# Reading the interface between a minibinder and a CoA-binding domain

The starting design is a 72-residue minibinder that lays two helices and neighbouring loops against its target, a CoA-binding domain-containing protein.

Target sequence: MRSAQQLLADANVIAVVGASREPYKPSHTVPLQMLRHGWRIIPVNPFVDEIFGVPTVPTLADLTEPVDLVTIFRPSRDAVEIVRQAAAIKAPAVWLQSGIASTEAKRIAEEAGMDYVQDRCMAVERAVAQLTKLP

Starting design: GVDFEEWTRDELREFAEELKKREAKLNEIMGQVRADRGRFSEGDLDFIFSFYEAFLADRAAFRARVAEVAAQ

In silico complex, binder last:
């Protein structure tokens, strides 16, 4: 199992489930920080067509390319289903953001062979490791 | 923070090990910030300090739930 910082170092394309257009929410500010440091961000949101100037997809099943990491900004009670959806698209890793943790989601991810991170802020881990995808 | 309300003894025990690892990592992170604050942008520090606050809240909530379960 890769560490959180190793996952970010390896990943280039991140799908963000529960991405938000609300500019002060972590589900907006965290993905935007990753985008500004050169990661490709695919916002997953069935209710809006664009976030951060990037077109959304409604569900994980609607992704048209493989992703390196699925990150989740939905409440812990929703995490199990989203992890199942990530497994169905053969995502190599899932990352539940700060305040989001589920023992069942962890078990399902591990049984599917996915690397698993929970209750951690992706923007913090990037900052601590000083990782960038910018040239 | 994490809501531990429905977590069982076994779930809490497993998370205790994760929490220990996060505490050790956080202490290392804060040490790095104190040693070389200038390597971090103000935006980076905002995210790091927010994570520190979130960790303290999670630890407090975890400890309260453990005490609750131990009293049952």
């Amino acid at each position: 199992m890769r560490s959180a910082q190793q996952l970010l170092a390896d990943a280039n394309v991140i799908a963000v489930v529960g991405a938000s257009r609300e500019p002060y929410k972590p589900s907006h500010t965290v993905p935007l920080q990753m985008l500004r440091h050169g990661w490709r961000i695919i916002p997953v949101n069935p209710f809006v067509d664009e976030i951060f100037g990037v077109p959304t997809v409604p569900t994980l099943a609607d992704l048209t390319e493989p992703v390196d990491l699925v990150t989740i900004f939905r409440p812990s009670r929703d995490a199990v289903e989203i992890v199942r959806q990530a497994a169905a698209i053969k995502a190599p890793a899932v990352w539940l953001q700060s305040g989001i943790a589920s023992t069942e989601a962890k078990r399902i991810a591990e049984e599917a062979g996915m690397d698993y991170v929970q209750d951690r802020c992706m923007a913090v881990e990037r900052a601590v490791a000083q990782l960038t995808k910018l040239p | 923070g994490v809501d531990f309300e429905e977590w069982t003894r076994d779930e809490l025990r497993e998370f205790a090990e994760e929490l220990k690892k996060r505490e050790a990592k956080l202490n290392e992170i804060m040490g790095q910030v104190r040693a070389d604050r200038g390597r971090f942008s103000e935006g980076d520090l905002d995210f790091i300090f927010s994570f520190y606050e979130a960790f303290l809240a999670d630890r407090a909530a975890f400890r309260a739930r453990v005490a609750e379960v131990a009293a049952q």

On the binder's first helix, Arg22 pairs with target Asp119. On the second, Asp44 pairs with target Arg126, while Phe47 rests against target Thr29, Val30, Gln33 and Ala123. All structures and outcomes here are predictions, not measurements. Each mutant is made from and compared with the parent sequence, meaning the best design so far.

## Val2Arg, Glu18Arg and Asp44Tyr

What do two arginines and a tyrosine do to the binder?

Result: They are predicted to impair binding severely. In the parent sequence, Val2 touches target Gly99, Ala101 and Asp119, Glu18 grazes target Gln118, and Asp44 makes its salt bridge. The mutant cannot be placed reliably, so no single cause emerges.

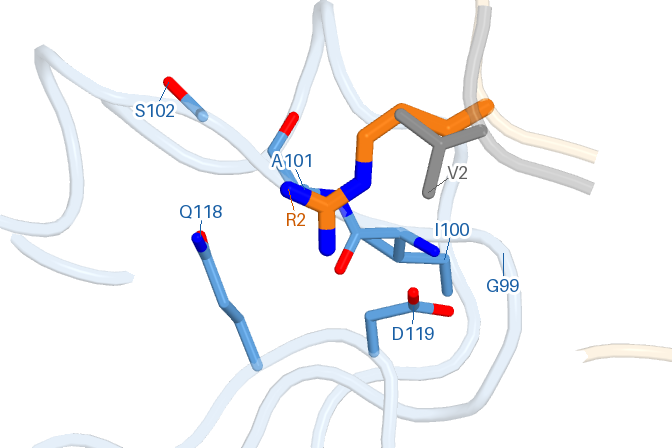
Val2Arg overlaid on the earlier pose near target Gly99 and Asp119, with the old side chain gray, the new one orange and target residues blue. These views use one predicted model apiece and draw its polar contacts as dashes; the text counts only contacts that most of the models share.

## Trp7Val, Glu14Tyr and Phe47Gln

What if two aromatic rings leave and another appears on the first helix?

Result: A much weaker binder is expected. Its placement is uncertain, but the mutations remove side chains that met target Ala101 and Thr103, paired with target Lys106, and covered the patch around target Val30, respectively.

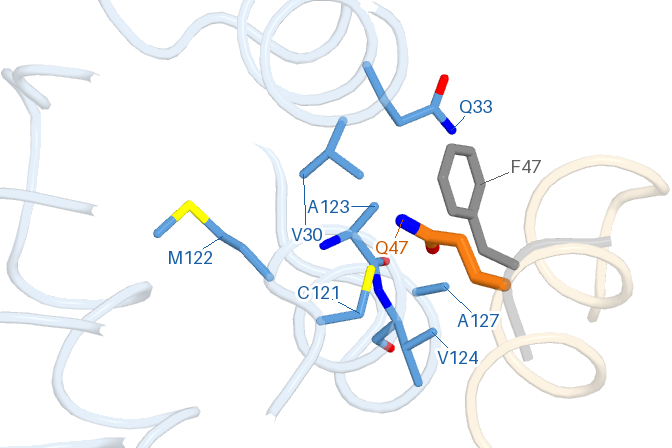
Phe47Gln overlaid on the earlier pose near target Val30, Gln33 and Ala123.

## Lys25Arg

Does exchanging one positive side chain for another on the first helix matter?

Result: The exchange is predicted to strengthen binding greatly, and it is kept. Lys25 only brushes the target, whereas Arg25 lies against target Arg120 and forms a salt bridge with target Glu125. Arginine's reach and flat charged group plausibly outweigh the nearby like charge.

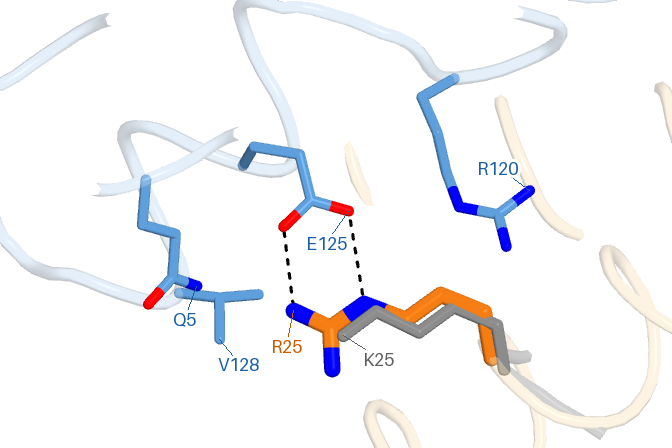
Lys25Arg near target Arg120 and Glu125, with the old binder overlaid on the new pose.

## Glu18Val and Phe51Asp

What happens when the first helix loses an acid and the second gains one?

Result: Binding is predicted to improve, and both mutations carry forward. Val18 packs against target Ala101 and Asp119, removing a negative charge from beside the latter. Asp51 replaces the ring's packing against target Ser98 and Cys121 with a hydrogen bond to that serine. Either mutation could be responsible.

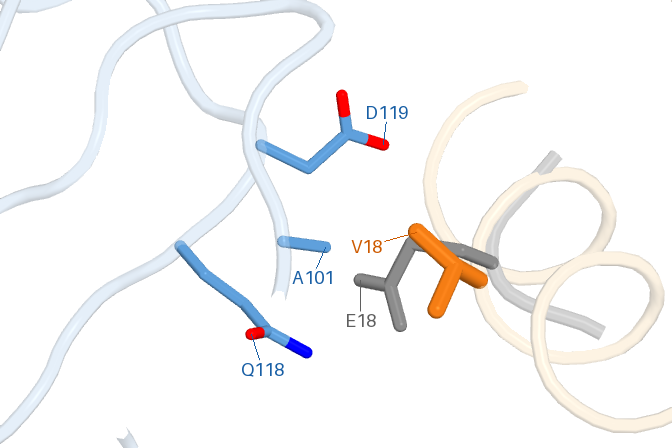
Glu18Val beside target Ala101, Gln118 and Asp119.

## Asp44Asn and Phe47Val

How does the second helix fare with a neutral amide and a smaller hydrophobic residue?

Result: This mutant is expected to be a far weaker binder. Asn44 hydrogen-bonds to target Arg126 but cannot form the salt bridge, and Val47 loses target Thr29, Val30 and Gln33. This mutant alone cannot separate those losses.

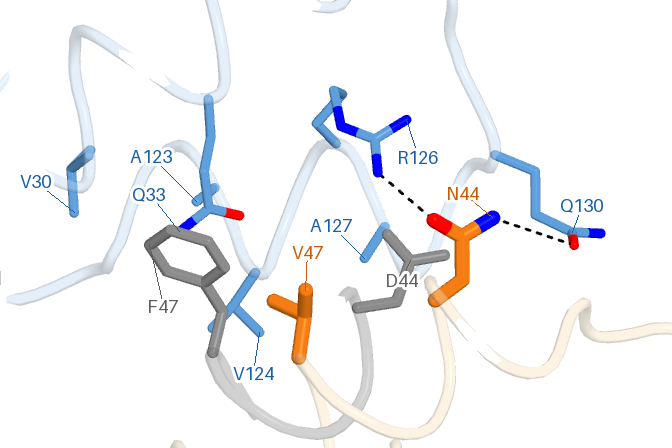
Phe47Val and Asp44Asn near target Val30, Ala123 and Arg126.

## Arg22Ala

What follows from trimming this first-helix arginine?

Result: The mutation is predicted to weaken binding. Alanine hardly reaches target Asp119, so the lost salt bridge and packing are the likely cause.

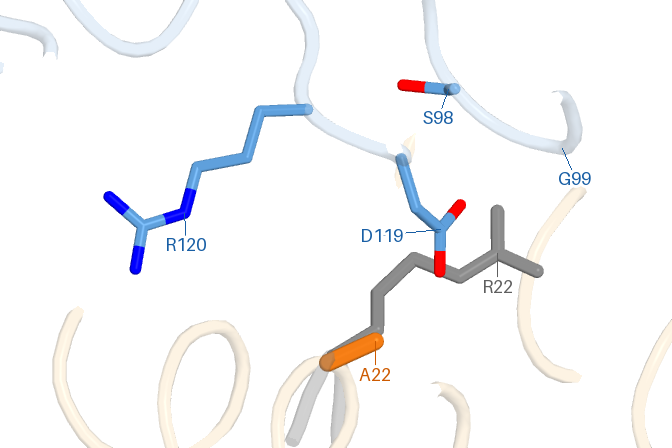
Arg22Ala beside target Asp119 and Arg120.

## Phe47Val and Asp51Gln

How does Val47 behave with glutamine one helical turn away?

Result: Predicted binding is about unchanged, and the parent sequence stays. Val47 touches only target Ala123 and Val124, while Gln51 retains the hydrogen bond to target Ser98. This points to Asp44Asn as the earlier liability, although Gln51 could be compensating here.

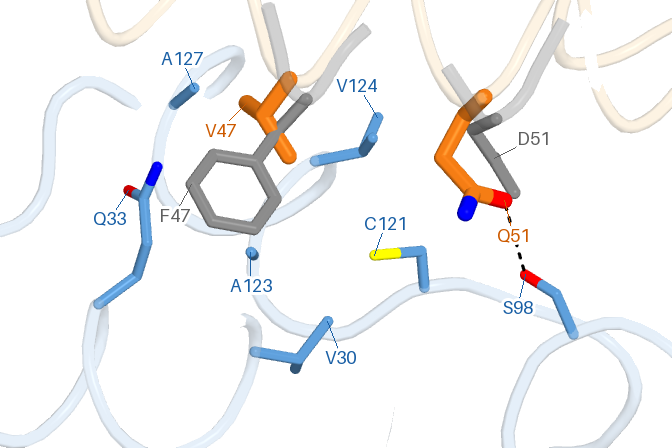
Phe47Val and Asp51Gln near target Ser98, Ala123 and Val124.

## Phe40Val

What does a smaller side chain do in the loop between the helices?

Result: A weaker binder is expected. Both residues touch target Ala127, so the contacts offer no clear explanation.

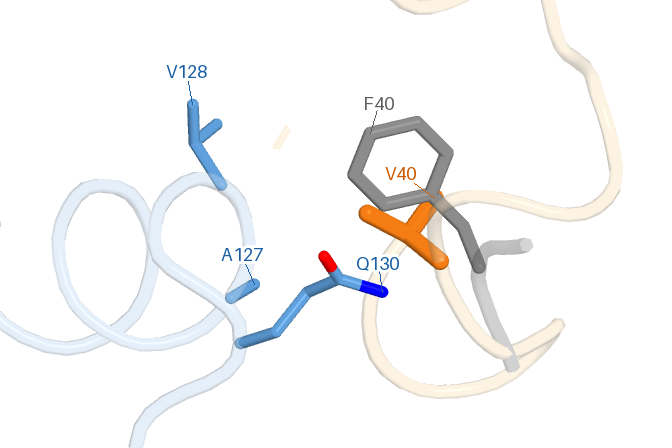
Phe40Val near target Ala127, Val128 and Gln130.

## Val18Asn

How does a polar amide compare with valine on the first helix?

Result: It is predicted to impair binding. Asn18 keeps valine's packing partners and adds hydrogen bonds to target Gln118 and Asp119. Those bonds may not repay the cost of stripping water from the amide.

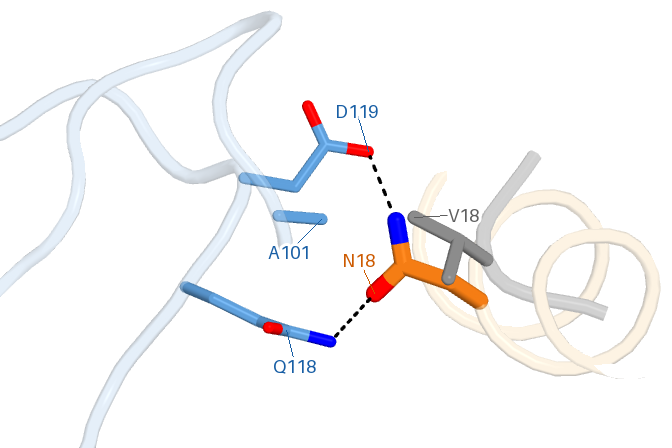
Val18Asn beside target Ala101, Gln118 and Asp119.

## Arg22Asp, Arg25Leu and Ile29Leu

What if the first helix presents an acid and two leucines?

Result: Binding is predicted to weaken sharply. Asp22 pairs with target Arg120, but the salt bridges to target Asp119 and Glu125 disappear, probably the main cost. Leu25 finds no lasting partner, while Leu29 still touches target Val128.

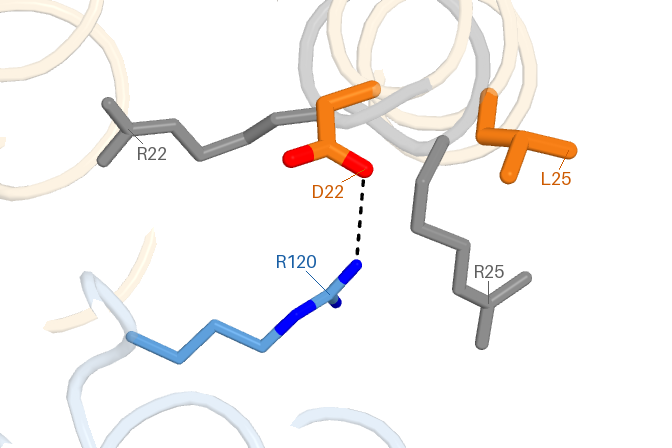
Arg22Asp and Arg25Leu near target Arg120, with the old binder overlaid on the new pose.

## Glu6Gly, Gly43Asp and Phe62His

What comes of mutating three residues that make no persistent target contact?

Result: The mutant is expected to be a stronger binder and becomes the parent sequence. In the opening loop, the Gly6 backbone hydrogen-bonds to target Arg77. On the second helix, Asp43 hydrogen-bonds to target Gln33, while His62 remains unengaged. The new bonds may help, but no mutation is isolated.

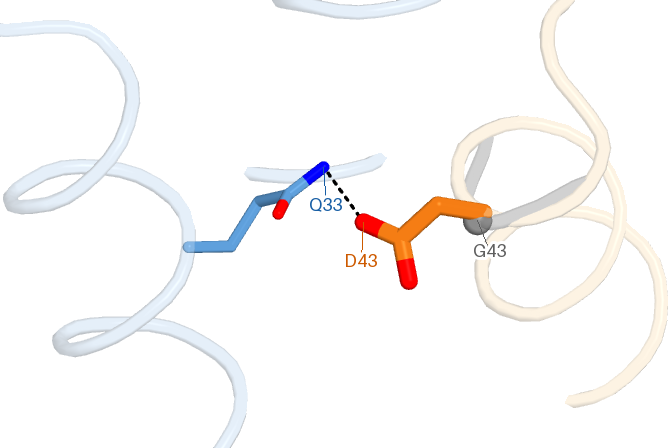
Gly43Asp beside target Gln33.

## Asp43Met and Phe47Leu

How do two aliphatic side chains serve on the second helix?

Result: Little change in binding is predicted, and neither is kept. Met43 trades a hydrogen bond for packing against target Gln33 and Arg36. This may offset the reduced reach of Leu47, which touches only target Gln33.

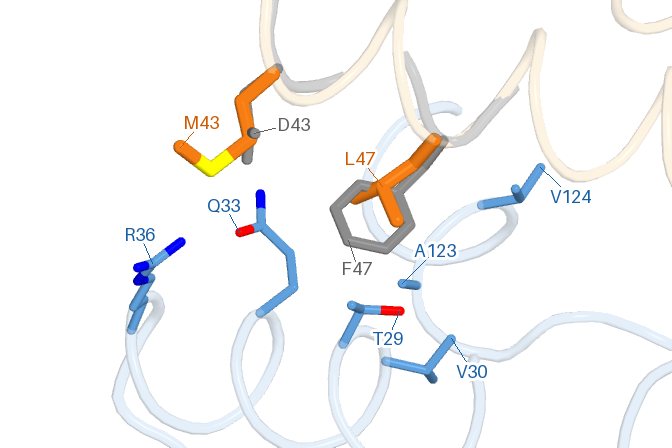
Phe47Leu and Asp43Met near target Val30, Gln33 and Arg36.

## Arg22Ala, Asp44Leu and Phe47Tyr

What if two charged residues turn nonpolar and a ring gains a hydroxyl?

Result: The combination is predicted to impair binding greatly, and no dependable bound arrangement emerges. Removing the partners of target Asp119 and Arg126 is a plausible cause, leaving tyrosine's effect unknown.

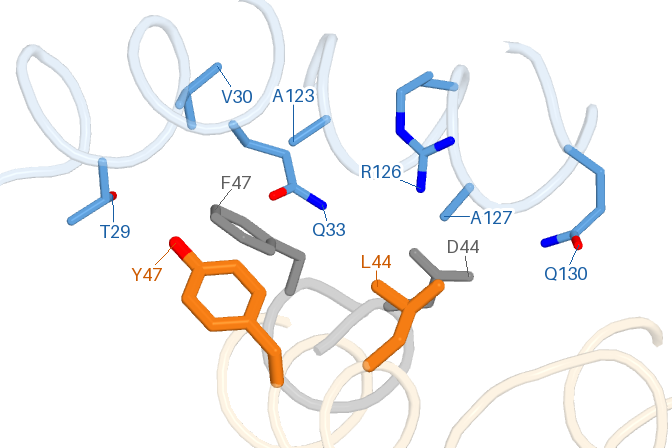
Phe47Tyr and Asp44Leu overlaid on the earlier pose near target Gln33 and Arg126.

## Glu14Tyr and Asp51Ala

What happens when one side chain grows and another shrinks?

Result: Binding is expected to stay about level, so the parent sequence stands. Tyr14 exchanges a hydrogen bond to target Thr103 for one to target Gln118, and lies along target Ala101 to Thr103. Ala51 loses the bond to target Ser98. The effects may cancel, or both may be small.

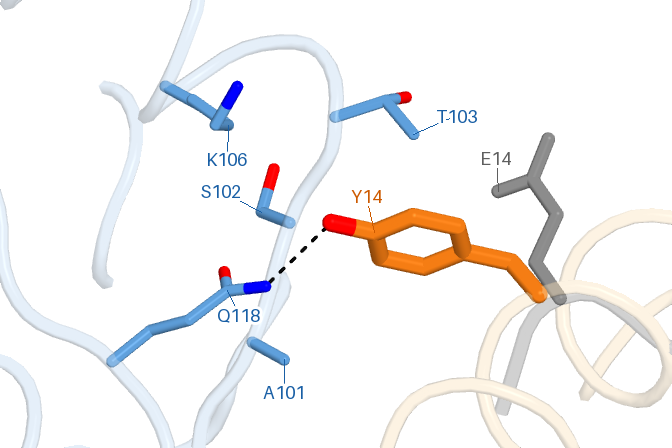
Glu14Tyr near target Ala101, Thr103 and Gln118.

## Asp44Trp

How does a large ring compare with this second-helix acid?

Result: Tryptophan is predicted to weaken binding substantially. It spreads over target Gln33, His37, Ala123, Arg126 and Ala127, but forfeits the salt bridge and a hydrogen bond to target Gln130. Broader packing apparently cannot replace the charge, consistent with the asparagine, leucine and tyrosine mutants here.

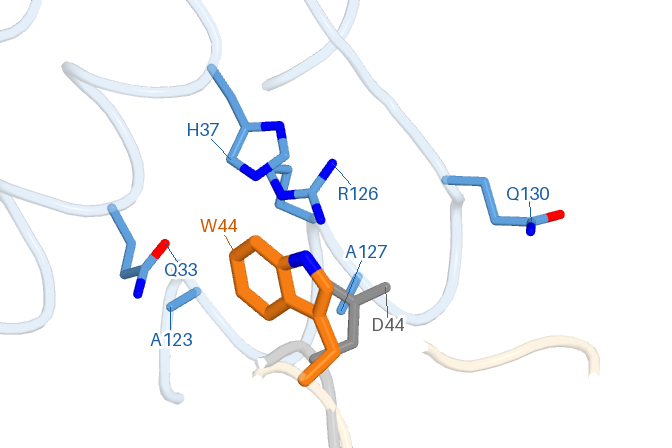
Asp44Trp among target Gln33, His37, Arg126 and Gln130.

## Phe40Gln and Phe47Val

What does Val47 do alongside a polar loop residue?

Result: This pair is expected to give a weaker binder. Gln40 touches target Gln130 instead of Ala127, and Val47 loses target Thr29 and Val30. Since Val47 is tolerated alongside Gln51, losing Phe40 is the likelier cause.

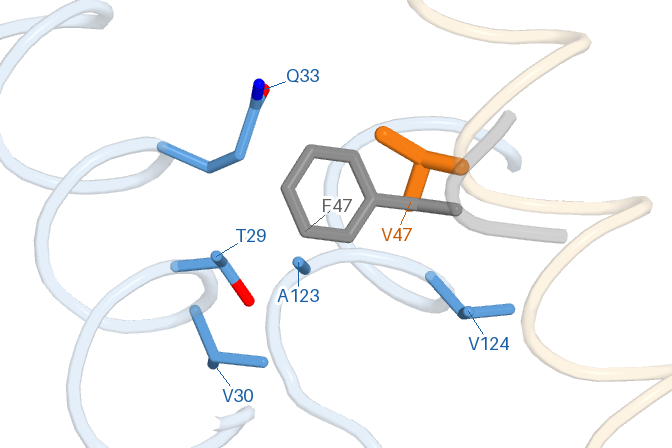
Phe47Val near target Thr29, Val30, Gln33 and Ala123.

## What this target wants from a binder

The best design carries Glu6Gly, Glu18Val, Lys25Arg, Gly43Asp, Phe51Asp and Phe62His, and is expected to be a far stronger binder than the start.

Final design: GVDFEGWTRDELREFAEVLKKREARLNEIMGQVRADRGRFSEDDLDFIFSDYEAFLADRAAHRARVAEVAAQ

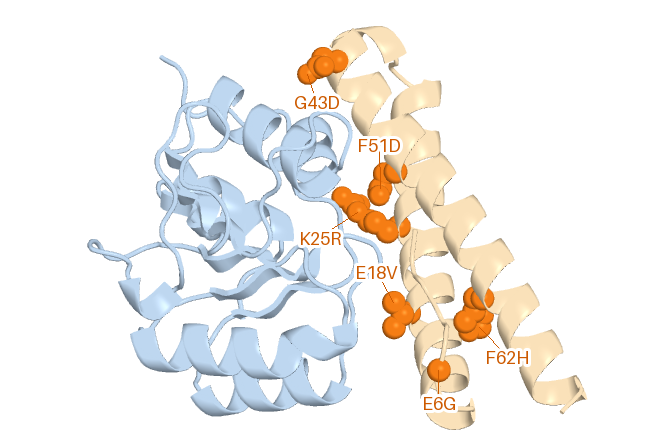
The final complex, with the target pale blue, the binder pale orange and side chains that differ from the start as orange spheres.

The predictions favor matched charges: binder Arg22 against target Asp119, Arg25 against target Glu125, and Asp44 against target Arg126. They also favor nonpolar packing, with Val18 near target Ala101 and Phe40 on target Ala127. Binder Gly6, Asp43 and His62 are supported only as a group, while positions 47 and 51 appear more tolerant in the combinations tried.

The predictions argue against removing the salt bridges, replacing the ring at binder position 40, or making position 18 polar. Extra hydrogen bonds or broader packing do not by themselves bring stronger predicted binding.